The starting design was a nanobody of 124 residues, set against a PDZ domain-containing protein from Oceanobacillus.

Target sequence: MGIVHSSAKGNIGTEVLQVKESSTADTAEIKPNDIILEMDGDKITGYEAFELTLNKRAVHSYVHLIILRKNKRISVNCMVDNYPETY

Starting nanobody sequence: QVQLQESGGGLVQPGGSLRLSCAASGRTFSTSLMGWFRQAPGKGREFVASINGSGSRTDYTDSVKGRFTISRDNAKNTMYLQMNNLKPEDTATYYCARLTQIDLDDGSVEDAHWGQGTQVTVSS

A model of the two together, with the target as the first chain:
């Protein structure tokens, strides 16, 4: 997916810190400071939950995300790629 | 690229029903986040409903909950909007869209691909 992320405060999601240029996250218009709350209906409580949930998905499949951006809920369609999500 | 064609609009009395269809071309329909929007004369385009690629997540604007049902048939590359108990306030041009993302609170979108629209008129 091509993001650098860290657990958000209060076990409520994982915060996007950086988006790798030309990654699938960049193409999906995920932005720094977005907080990823859900993936395919699974709650994302932080960094580890995101990595575990994403690692269950097939490369080149699509995931549906619910993100928090400026206190609004955003529904996002994003492709899973080969890039490991490392911090 | 994706081409979208709506159909199924028409004139109907209050309380009636219509089913809109959105036929999509292209190889990525089954993975696309899709939505229905509507625009009444003199107003901005507003969000009606959205559906994720698998059809497992649907979202609706409050004014249509319980009356409208969004669905998709990925084998036919077609999305649907079943509209029941129609009201004069539902009168609008209805558009289907392929979406990268949508703000579920205010209905704003980025990087959308729009169909041509189909007219729905609800009048006694």
């Amino acid at each position: 997916m091509g993001i650098v992320h860290s657990s958000a405060k209060g076990n409520i999601g994982t915060e996007v810190l950086q988006v790798k240029e030309s990654s699938t996250a960049d193409t999906a218009e995920i932005k720094p400071n977005d907080i990823i709350l859900e993936m395919d209906g699974d709650k994302i409580t932080g960094y580890e939950a995101f990595e575990l949930t994403l690692n269950k998905r097939a490369v080149h499949s699509y995931v549906h995300l619910i993100i928090l951006r400026k206190n609004k809920r955003i529904s996002v369609n994003c492709m899973v790629d080969n890039y490991p999500e490392t911090y | 690229q994706v081409q979208l064609q709506e159909s199924g609009g028409g004139l109907v009395q209050p309380g009636g029903s219509l089913r809109l269809s959105c036929a999509a071309s292209g190889r990525t329909f089954s993975t696309s986040l899709m939505g229905w929007f509507r625009q009444a004369p003199g107003k901005g385009r507003e969000f009606v409903a959205s559906i994720n690629g698998s059809g497992s997540r649907t979202d609706y604007t409050d004014s249509v909950k319980g009356r409208f049902t969004i669905s998709r048939d990925n084998a036919k590359n077609t999305m649907y909007l079943q509209m029941n108990n129609l009201k004069p306030e539902d009168t609008a041009t209805y558009y289907c869209a392929r979406l990268t993302q949508i703000d579920l609170d205010d209905g704003s979108v980025e990087d959308a691909h729009w169909g041509q629209g189909t007219q729905v008129t609800v009048s006694s």

Residues are numbered sequentially along each chain, not by an antibody scheme. All structures and binding effects described here were computed, not measured.

The binder's CDR3 lay along a target strand, with its residues 100, 102 and 104 hydrogen-bonding backbone to backbone with the target's N77, S75 and R73. Binder Q101 reached across to the target's A28, E29 and R69, while binder D105 and D106 formed salt bridges with the target's R73 and K72. CDR1 rested on the target's Y62, S75 and N77, and CDR2 on its E38, H64 and I66. This design was the first lead.

## Trial 1: T31I and Q101E

Binder T31 touched the target's Y62 and made a backbone hydrogen bond to N77. Binder Q101 hydrogen-bonded to the target's R69 and the backbone of A28 and E29, and lay against I74 and V76. With T31I and Q101E, predicted binding weakened sharply, and both were discarded. The variant could not be placed reliably on the target. Glutamate lacks glutamine's hydrogen-bond donor, a plausible cost beside backbone carbonyls, though T31I may have contributed.

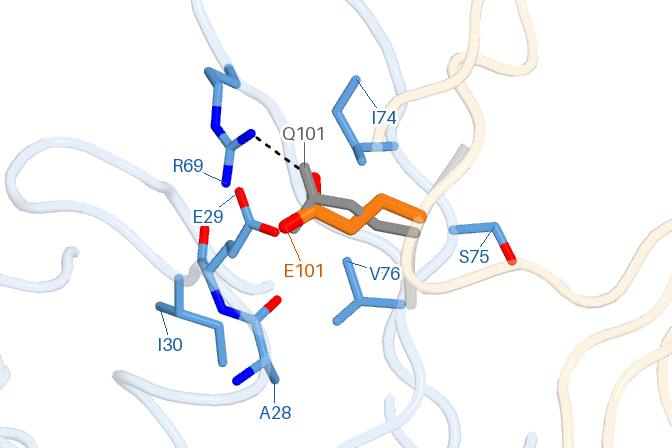
Q101E near the target's A28, E29 and R69, with the old side chain gray, the new one orange and target residues blue. In every panel, a dashed line is a polar contact in that particular model; a bond that most other predictions lack is treated as absent in the text.

## Trial 2: S32G and L104V

Binder S32 only grazed the target's N77, whereas binder L104 paired with the backbone of the target's R73 and leaned on R73 and S75. With S32G and L104V in place, the binder was predicted to fall far short of the current lead, which stayed. No dependable complex emerged. Valine may be too short to cover the same surface, and glycine may have loosened CDR1.

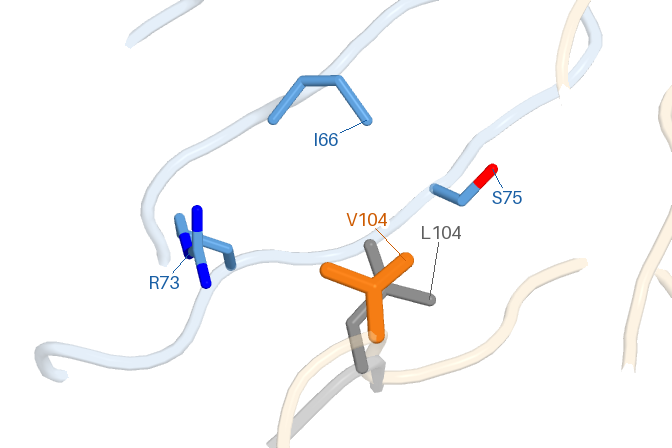
L104V beside the target's I66, R73 and S75.

## Trial 3: L99F and L104F

Binder L99 brushed the target's N77, and binder L104 lay over the target's R73 and S75. Together, L99F and L104F greatly decreased predicted affinity and were dropped. The binding position became uncertain. Rigid aromatic rings may not fit where the leucines did, but either substitution could have been responsible.

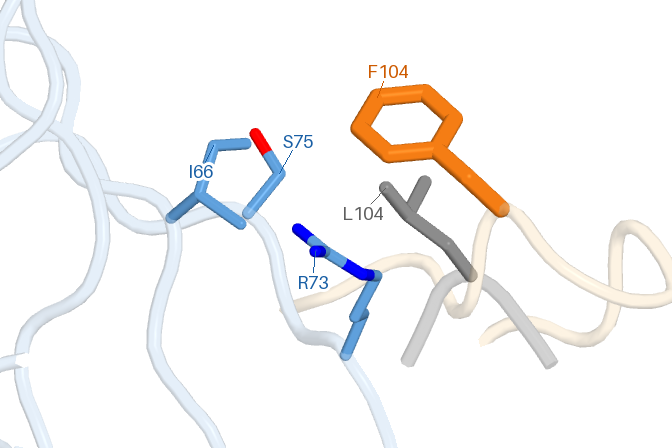
L104F with the target's I66, R73 and S75.

## Trial 4: T100N

Binder T100 rested against the target's A28 and shared a backbone hydrogen bond with N77. The computed effect of T100N on binding was about neutral, so the current lead stood. Asparagine kept the backbone bond but lost the A28 contact, suggesting that threonine's side chain had contributed little.

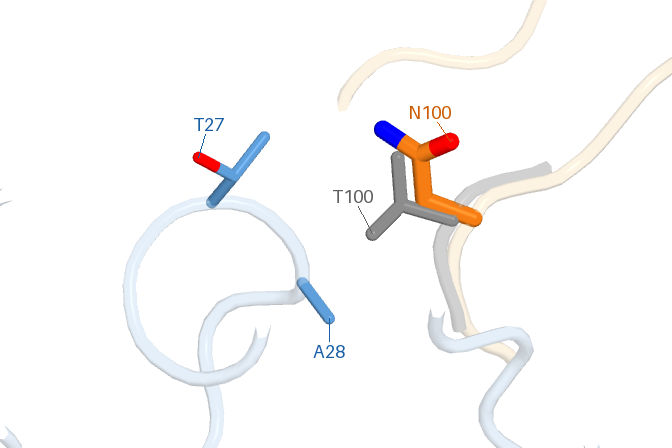
T100N near the target's T27 and A28.

## Trial 5: T100L, I102L and D111G

Binder T100 touched the target's A28 and bonded to N77, binder I102 paired with the backbone of the target's S75, and binder D111 sat near the target's like-charged E29. The variant with T100L, I102L and D111G was predicted to be a better binder and became the current lead.

Binder L100 lay against the target's A28 and E29, though without the N77 backbone bond, and L102 kept its pairing. G111 made no lasting contact. Binder Q101 now also leaned on the target's E29, while binder L33 lost touch with N77. Broader nonpolar contact and less charge repulsion are both plausible reasons, and this trial could not separate them.

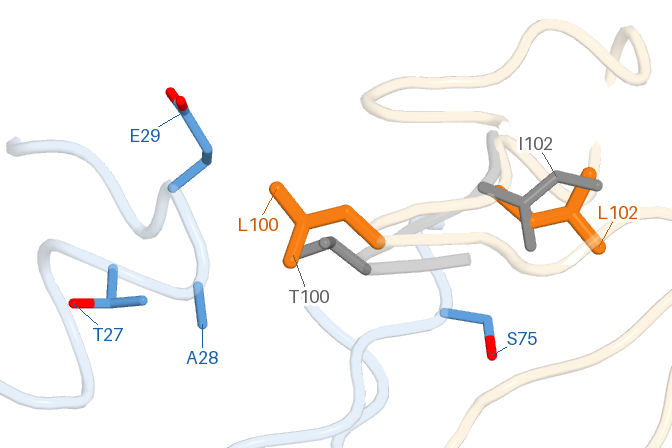
T100L and I102L with the target's T27, A28, E29 and S75.

## Trial 6: Q101I, L102F and D103I

Binder Q101 held its hydrogen bonds to the target's A28, E29 and R69, and binder L102 paired with the target's S75. Binder D103 lay against the target's K72 and I74, forming a salt bridge with K72. Q101I, L102F and D103I gave a much worse predicted binder, and none was kept. No trustworthy placement was found. Isoleucine side chains can form neither hydrogen bonds nor salt bridges, so the lost polar contacts are a likely cause.

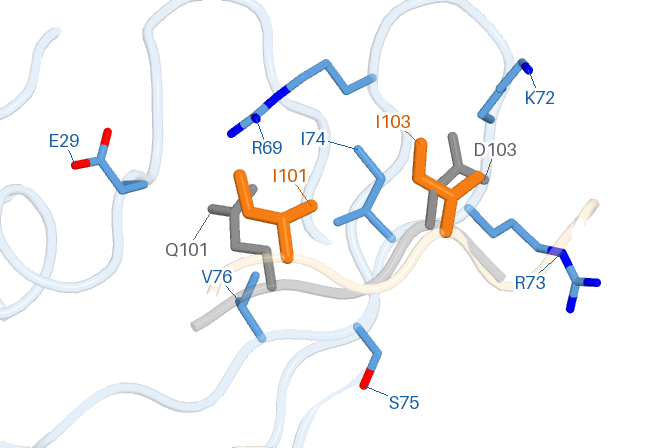
Q101I and D103I among the target's E29, R69, K72 and I74.

## Trial 7: G53P and L104D

Binder G53 lightly touched the target's N77, and binder L104 covered the target's R73 and S75. With G53P and L104D, modelled binding weakened greatly, leaving the current lead unchanged. The complex was too uncertain to interpret. Aspartate might seem suited to a neighboring arginine, but it gives up leucine's nonpolar surface, and proline may also have strained CDR2.

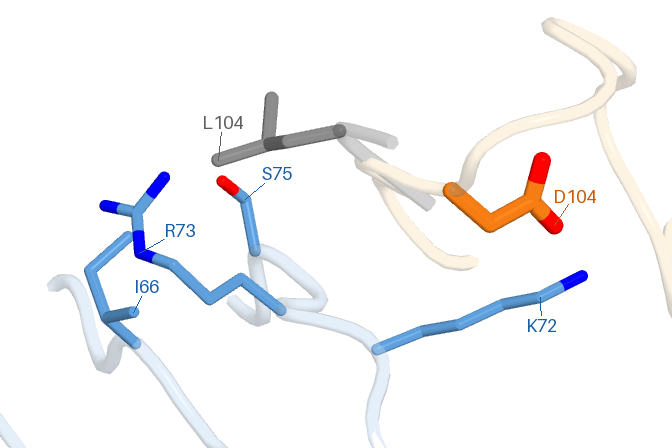
L104D near the target's I66, K72, R73 and S75.

## Trial 8: L100G, L102I and D105E

Binder L100 touched the target's A28 and E29, and binder L102 paired with the target's S75. Binder D105 held the target's R73 through a salt bridge and a hydrogen bond to its backbone. With L100G, L102I and D105E in place, the binder was predicted to underperform the current lead and was set aside.

Binder G100 regained the backbone bond to the target's N77 but lost leucine's contacts, and I102 kept its pairing. Binder E105 left the target's R73 and rested on K72. Losing either the leucine surface or the grip on R73 could explain the decline.

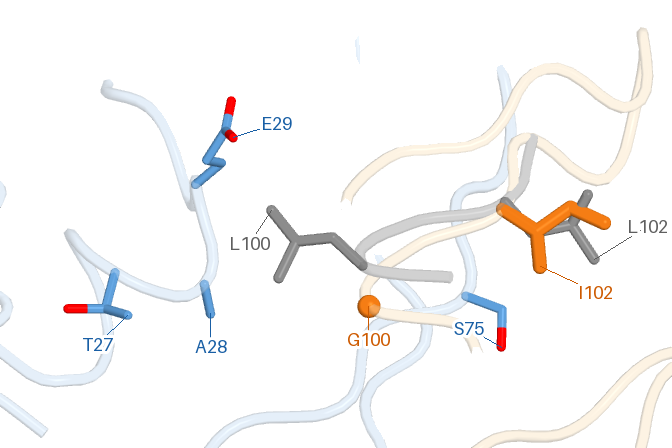
L100G and L102I with the target's T27, A28, E29 and S75.

## Trial 9: R57M and L102I

Binder R57 formed a salt bridge with the target's E38 and lay across H64 and I66, close to the like-charged R73. Binder L102 paired with the target's S75. R57M and L102I steeply lowered predicted affinity and were not retained.

Binder M57 touched the target's G41 and H64, without the salt bridge or the I66 contact, while I102 stayed paired. Binder L100 also lost the target's A28 and E29, and binder D105 lost its salt bridge to R73. Removing the arginine may have unsettled the wider interface, although L102I could share the blame.

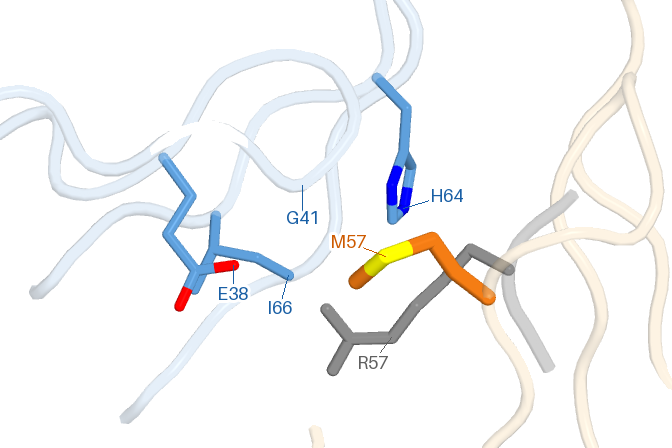
R57M among the target's E38, G41, H64 and I66.

## Trial 10: Q101D and D105M

Binder Q101 linked the target's A28, E29 and R69, and binder D105 gripped the target's R73. The computed effect of Q101D and D105M was strongly unfavorable, so the current lead remained. The variant had no reliable position on the target. Aspartate is shorter than glutamine and lacks its donor, while methionine cannot form a salt bridge, so both sites probably suffered.

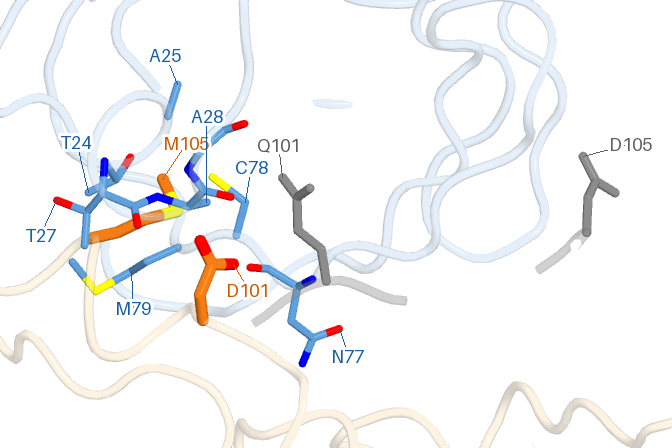
Q101D and D105M, with the variant laid onto the earlier design's pose and the target's T27, A28, E29 and N77 among the residues drawn.

## Trial 11: N52S and L102Y

Binder N52 rested on the target's H64, and binder L102 paired with the backbone of the target's S75. The variant with N52S and L102Y was predicted to be a far worse binder than the current lead and was discarded. Its placement was doubtful. A bulky ring at binder position 102, also present in trial 6, may disturb the strand pairing, but neither trial isolated it.

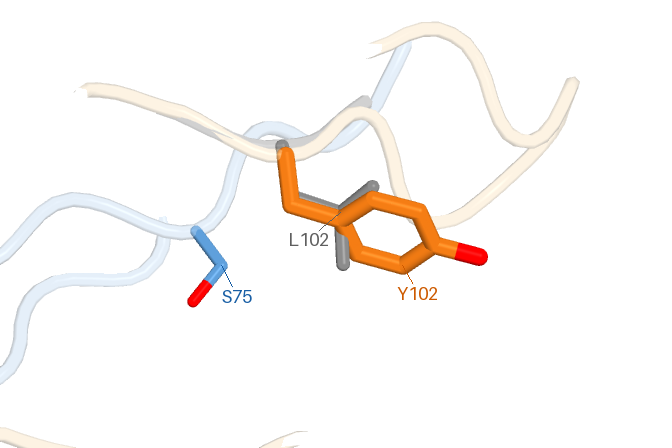
L102Y beside the target's S75.

## Trial 12: L100K and Q101E

Binder L100 lay against the target's A28 and E29, and binder Q101 hydrogen-bonded to their backbone and to R69. L100K and Q101E yielded a much poorer predicted binder, and the current lead held.

Binder K100 formed a salt bridge with the target's E29, and binder E101 formed one with the target's R69 while still touching I74 and V76. However, the A28 contact and the hydrogen bonds to the A28 and E29 backbone disappeared. The new charge pairs apparently did not repay those losses.

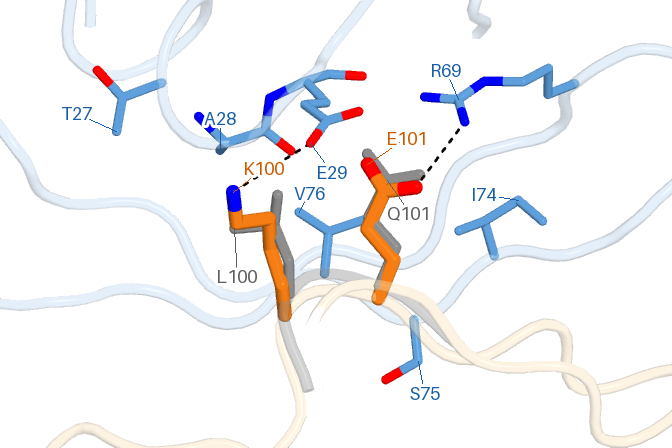
Q101E and L100K near the target's A28, E29 and R69.

## Trial 13: E110K

Binder E110 had begun near the target's E29 but made no persistent contact in the current lead. With E110K, predicted binding improved, and the variant became the current lead. The lysine formed a salt bridge with the target's E29, despite sitting near the positive R69. This bridge probably helped because it was added without sacrificing an existing contact.

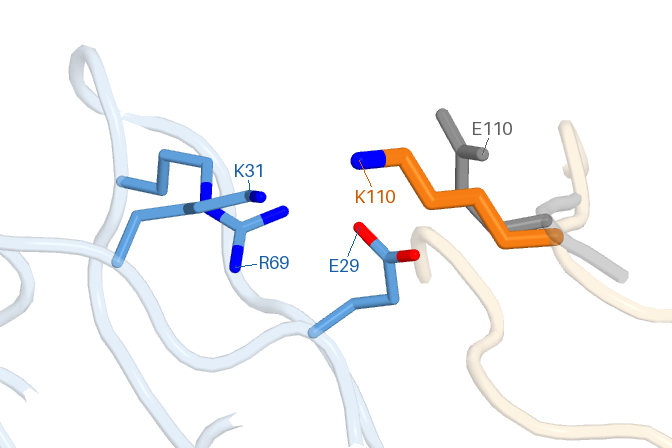
E110K with the target's E29, K31 and R69.

## Trial 14: N52K and L100H

Binder N52 touched the target's H64, and binder L100 touched the target's A28 and E29. With N52K and L100H in place, the binder was predicted to trail the current lead by a wide margin, and both were dropped. No convincing complex was obtained. Lysine may have crowded the target's H64, or histidine may have replaced leucine poorly.

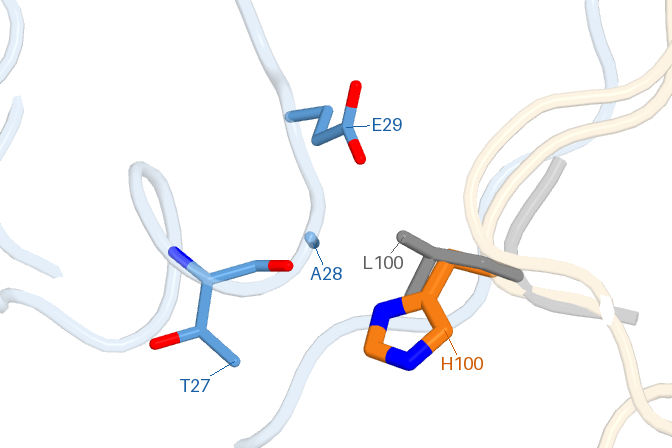
L100H near the target's T27, A28 and E29.

## Trial 15: G53H and L100W

Binder G53 just reached the target's N77, while binder L100 leaned on the target's A28 and E29. G53H and L100W decreased predicted affinity and were not carried forward.

Binder H53 hydrogen-bonded to the target's N77 and Y62 backbone, and lay against Y62, V63, H64 and N77. Binder W100 only skimmed the target's T27, S75, V76 and N77, and binder Q101 no longer leaned on E29. A poorly seated tryptophan may have outweighed the histidine's new contacts.

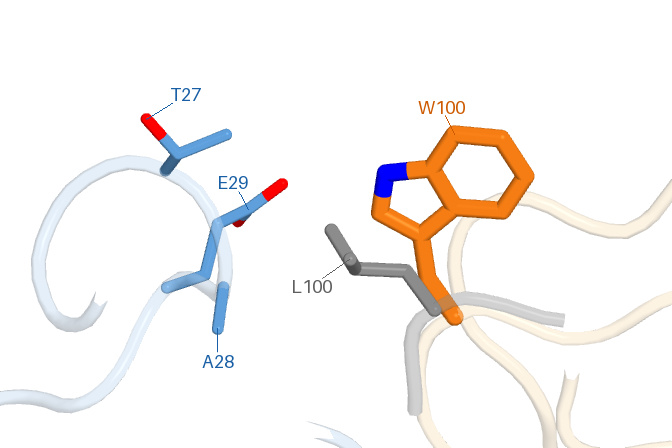
L100W with the target's T27, A28 and E29.

## Trial 16: R57Y

Binder R57 formed a salt bridge with the target's E38 and covered H64 and I66. The predicted effect of R57Y was unfavorable, so arginine stayed. Tyrosine kept only the H64 contact. As with methionine in trial 9, the E38 bridge and I66 contact vanished, suggesting that they were worth more than relief from the target's nearby R73.

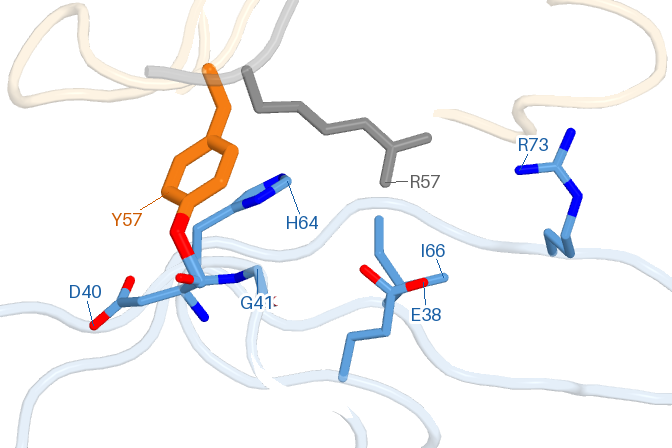
R57Y among the target's E38, H64, I66 and R73.

## Trial 17: N52S and G53S

Binder N52 rested on the target's H64, and binder G53 grazed the target's N77. The variant with N52S and G53S was predicted to bind better and became the current lead.

Binder S52 kept the H64 contact, and binder S53 hydrogen-bonded to the target's N77, while binder T31 lost its backbone bond to that residue. The new hydrogen bond may explain the gain, though neither serine was tested alone. Since serine was tolerated at position 52 here, L102Y became the likelier cause of the decline in trial 11.

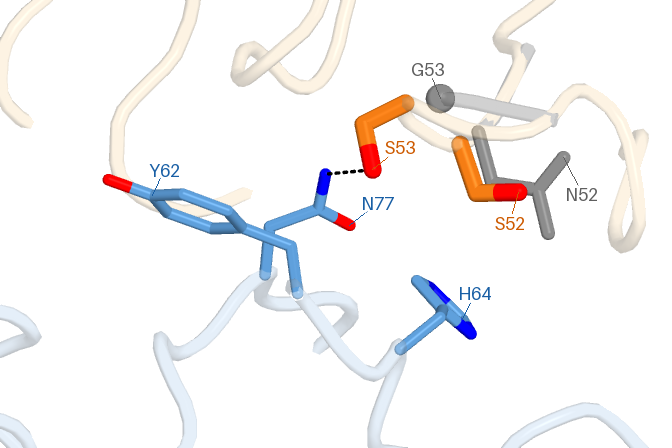
N52S and G53S beside the target's Y62, H64 and N77.

## Trial 18: T31I and S53D

Binder T31 touched the target's Y62, and binder S53 hydrogen-bonded to the target's N77. T31I and S53D made a worse predicted binder, and neither was kept.

Binder I31 retained the Y62 contact and restored the backbone bond to the target's N77, while binder D53 both bonded to N77 and lay against it. Farther away, binder D103 lost its salt bridge with the target's K72. That loss may have mattered, but the local contacts did not explain the decline.

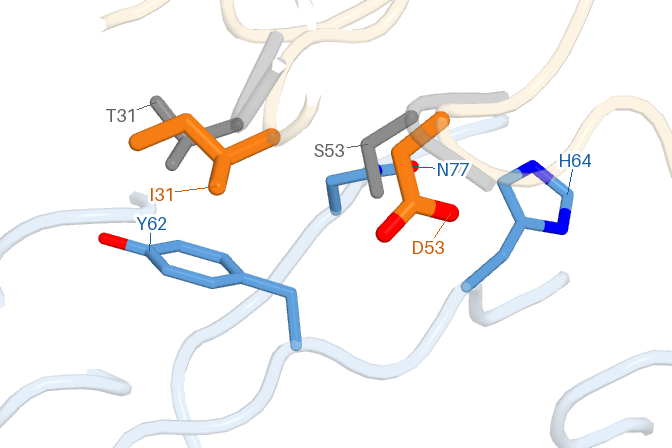
S53D and T31I near the target's Y62, H64 and N77.

## The resulting design

The best design came from trial 17 and carried N52S, G53S, T100L, I102L, E110K and D111G. It was predicted to bind far better than the starting nanobody, with a confidently modelled interface.

Final nanobody sequence: QVQLQESGGGLVQPGGSLRLSCAASGRTFSTSLMGWFRQAPGKGREFVASISSSGSRTDYTDSVKGRFTISRDNAKNTMYLQMNNLKPEDTATYYCARLLQLDLDDGSVKGAHWGQGTQVTVSS

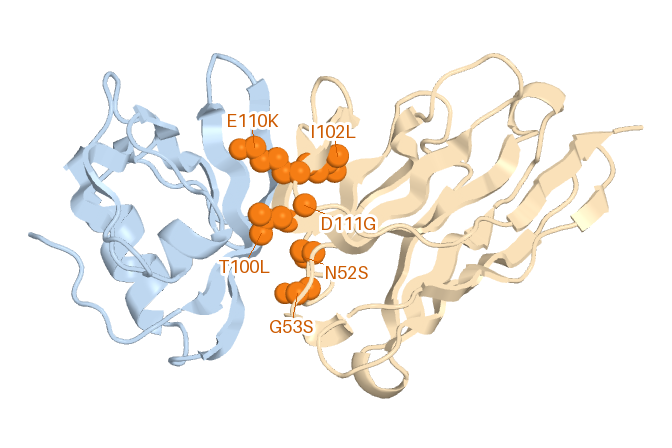
The whole final complex, with the target pale blue, the binder pale orange and side chains that differ from the start as orange spheres.

## What this target wants from a binder

The predictions favor a CDR3 that pairs with the target's backbone at R73 and S75, with leucines at binder positions 100, 102 and 104. They favor glutamine at 101, bonding to the target's R69 and the backbone of A28 and E29, and aspartates at 103, 105 and 106, facing the target's K72 and R73. Near the target's E29, they prefer lysine at binder position 110 and, less certainly, no negative charge at 111. In CDR2, they favor arginine at 57 for the target's E38, H64 and I66, and serines at 52 and 53 beside its H64 and N77.

They argue against replacing binder Q101, L104 or R57, and against aromatic rings at binder positions 100, 102 and 104. Only E110K and R57Y changed predicted binding as single substitutions, so the other preferences are less certain. Added salt bridges or contacts did not pay off in variants that also lost established ones.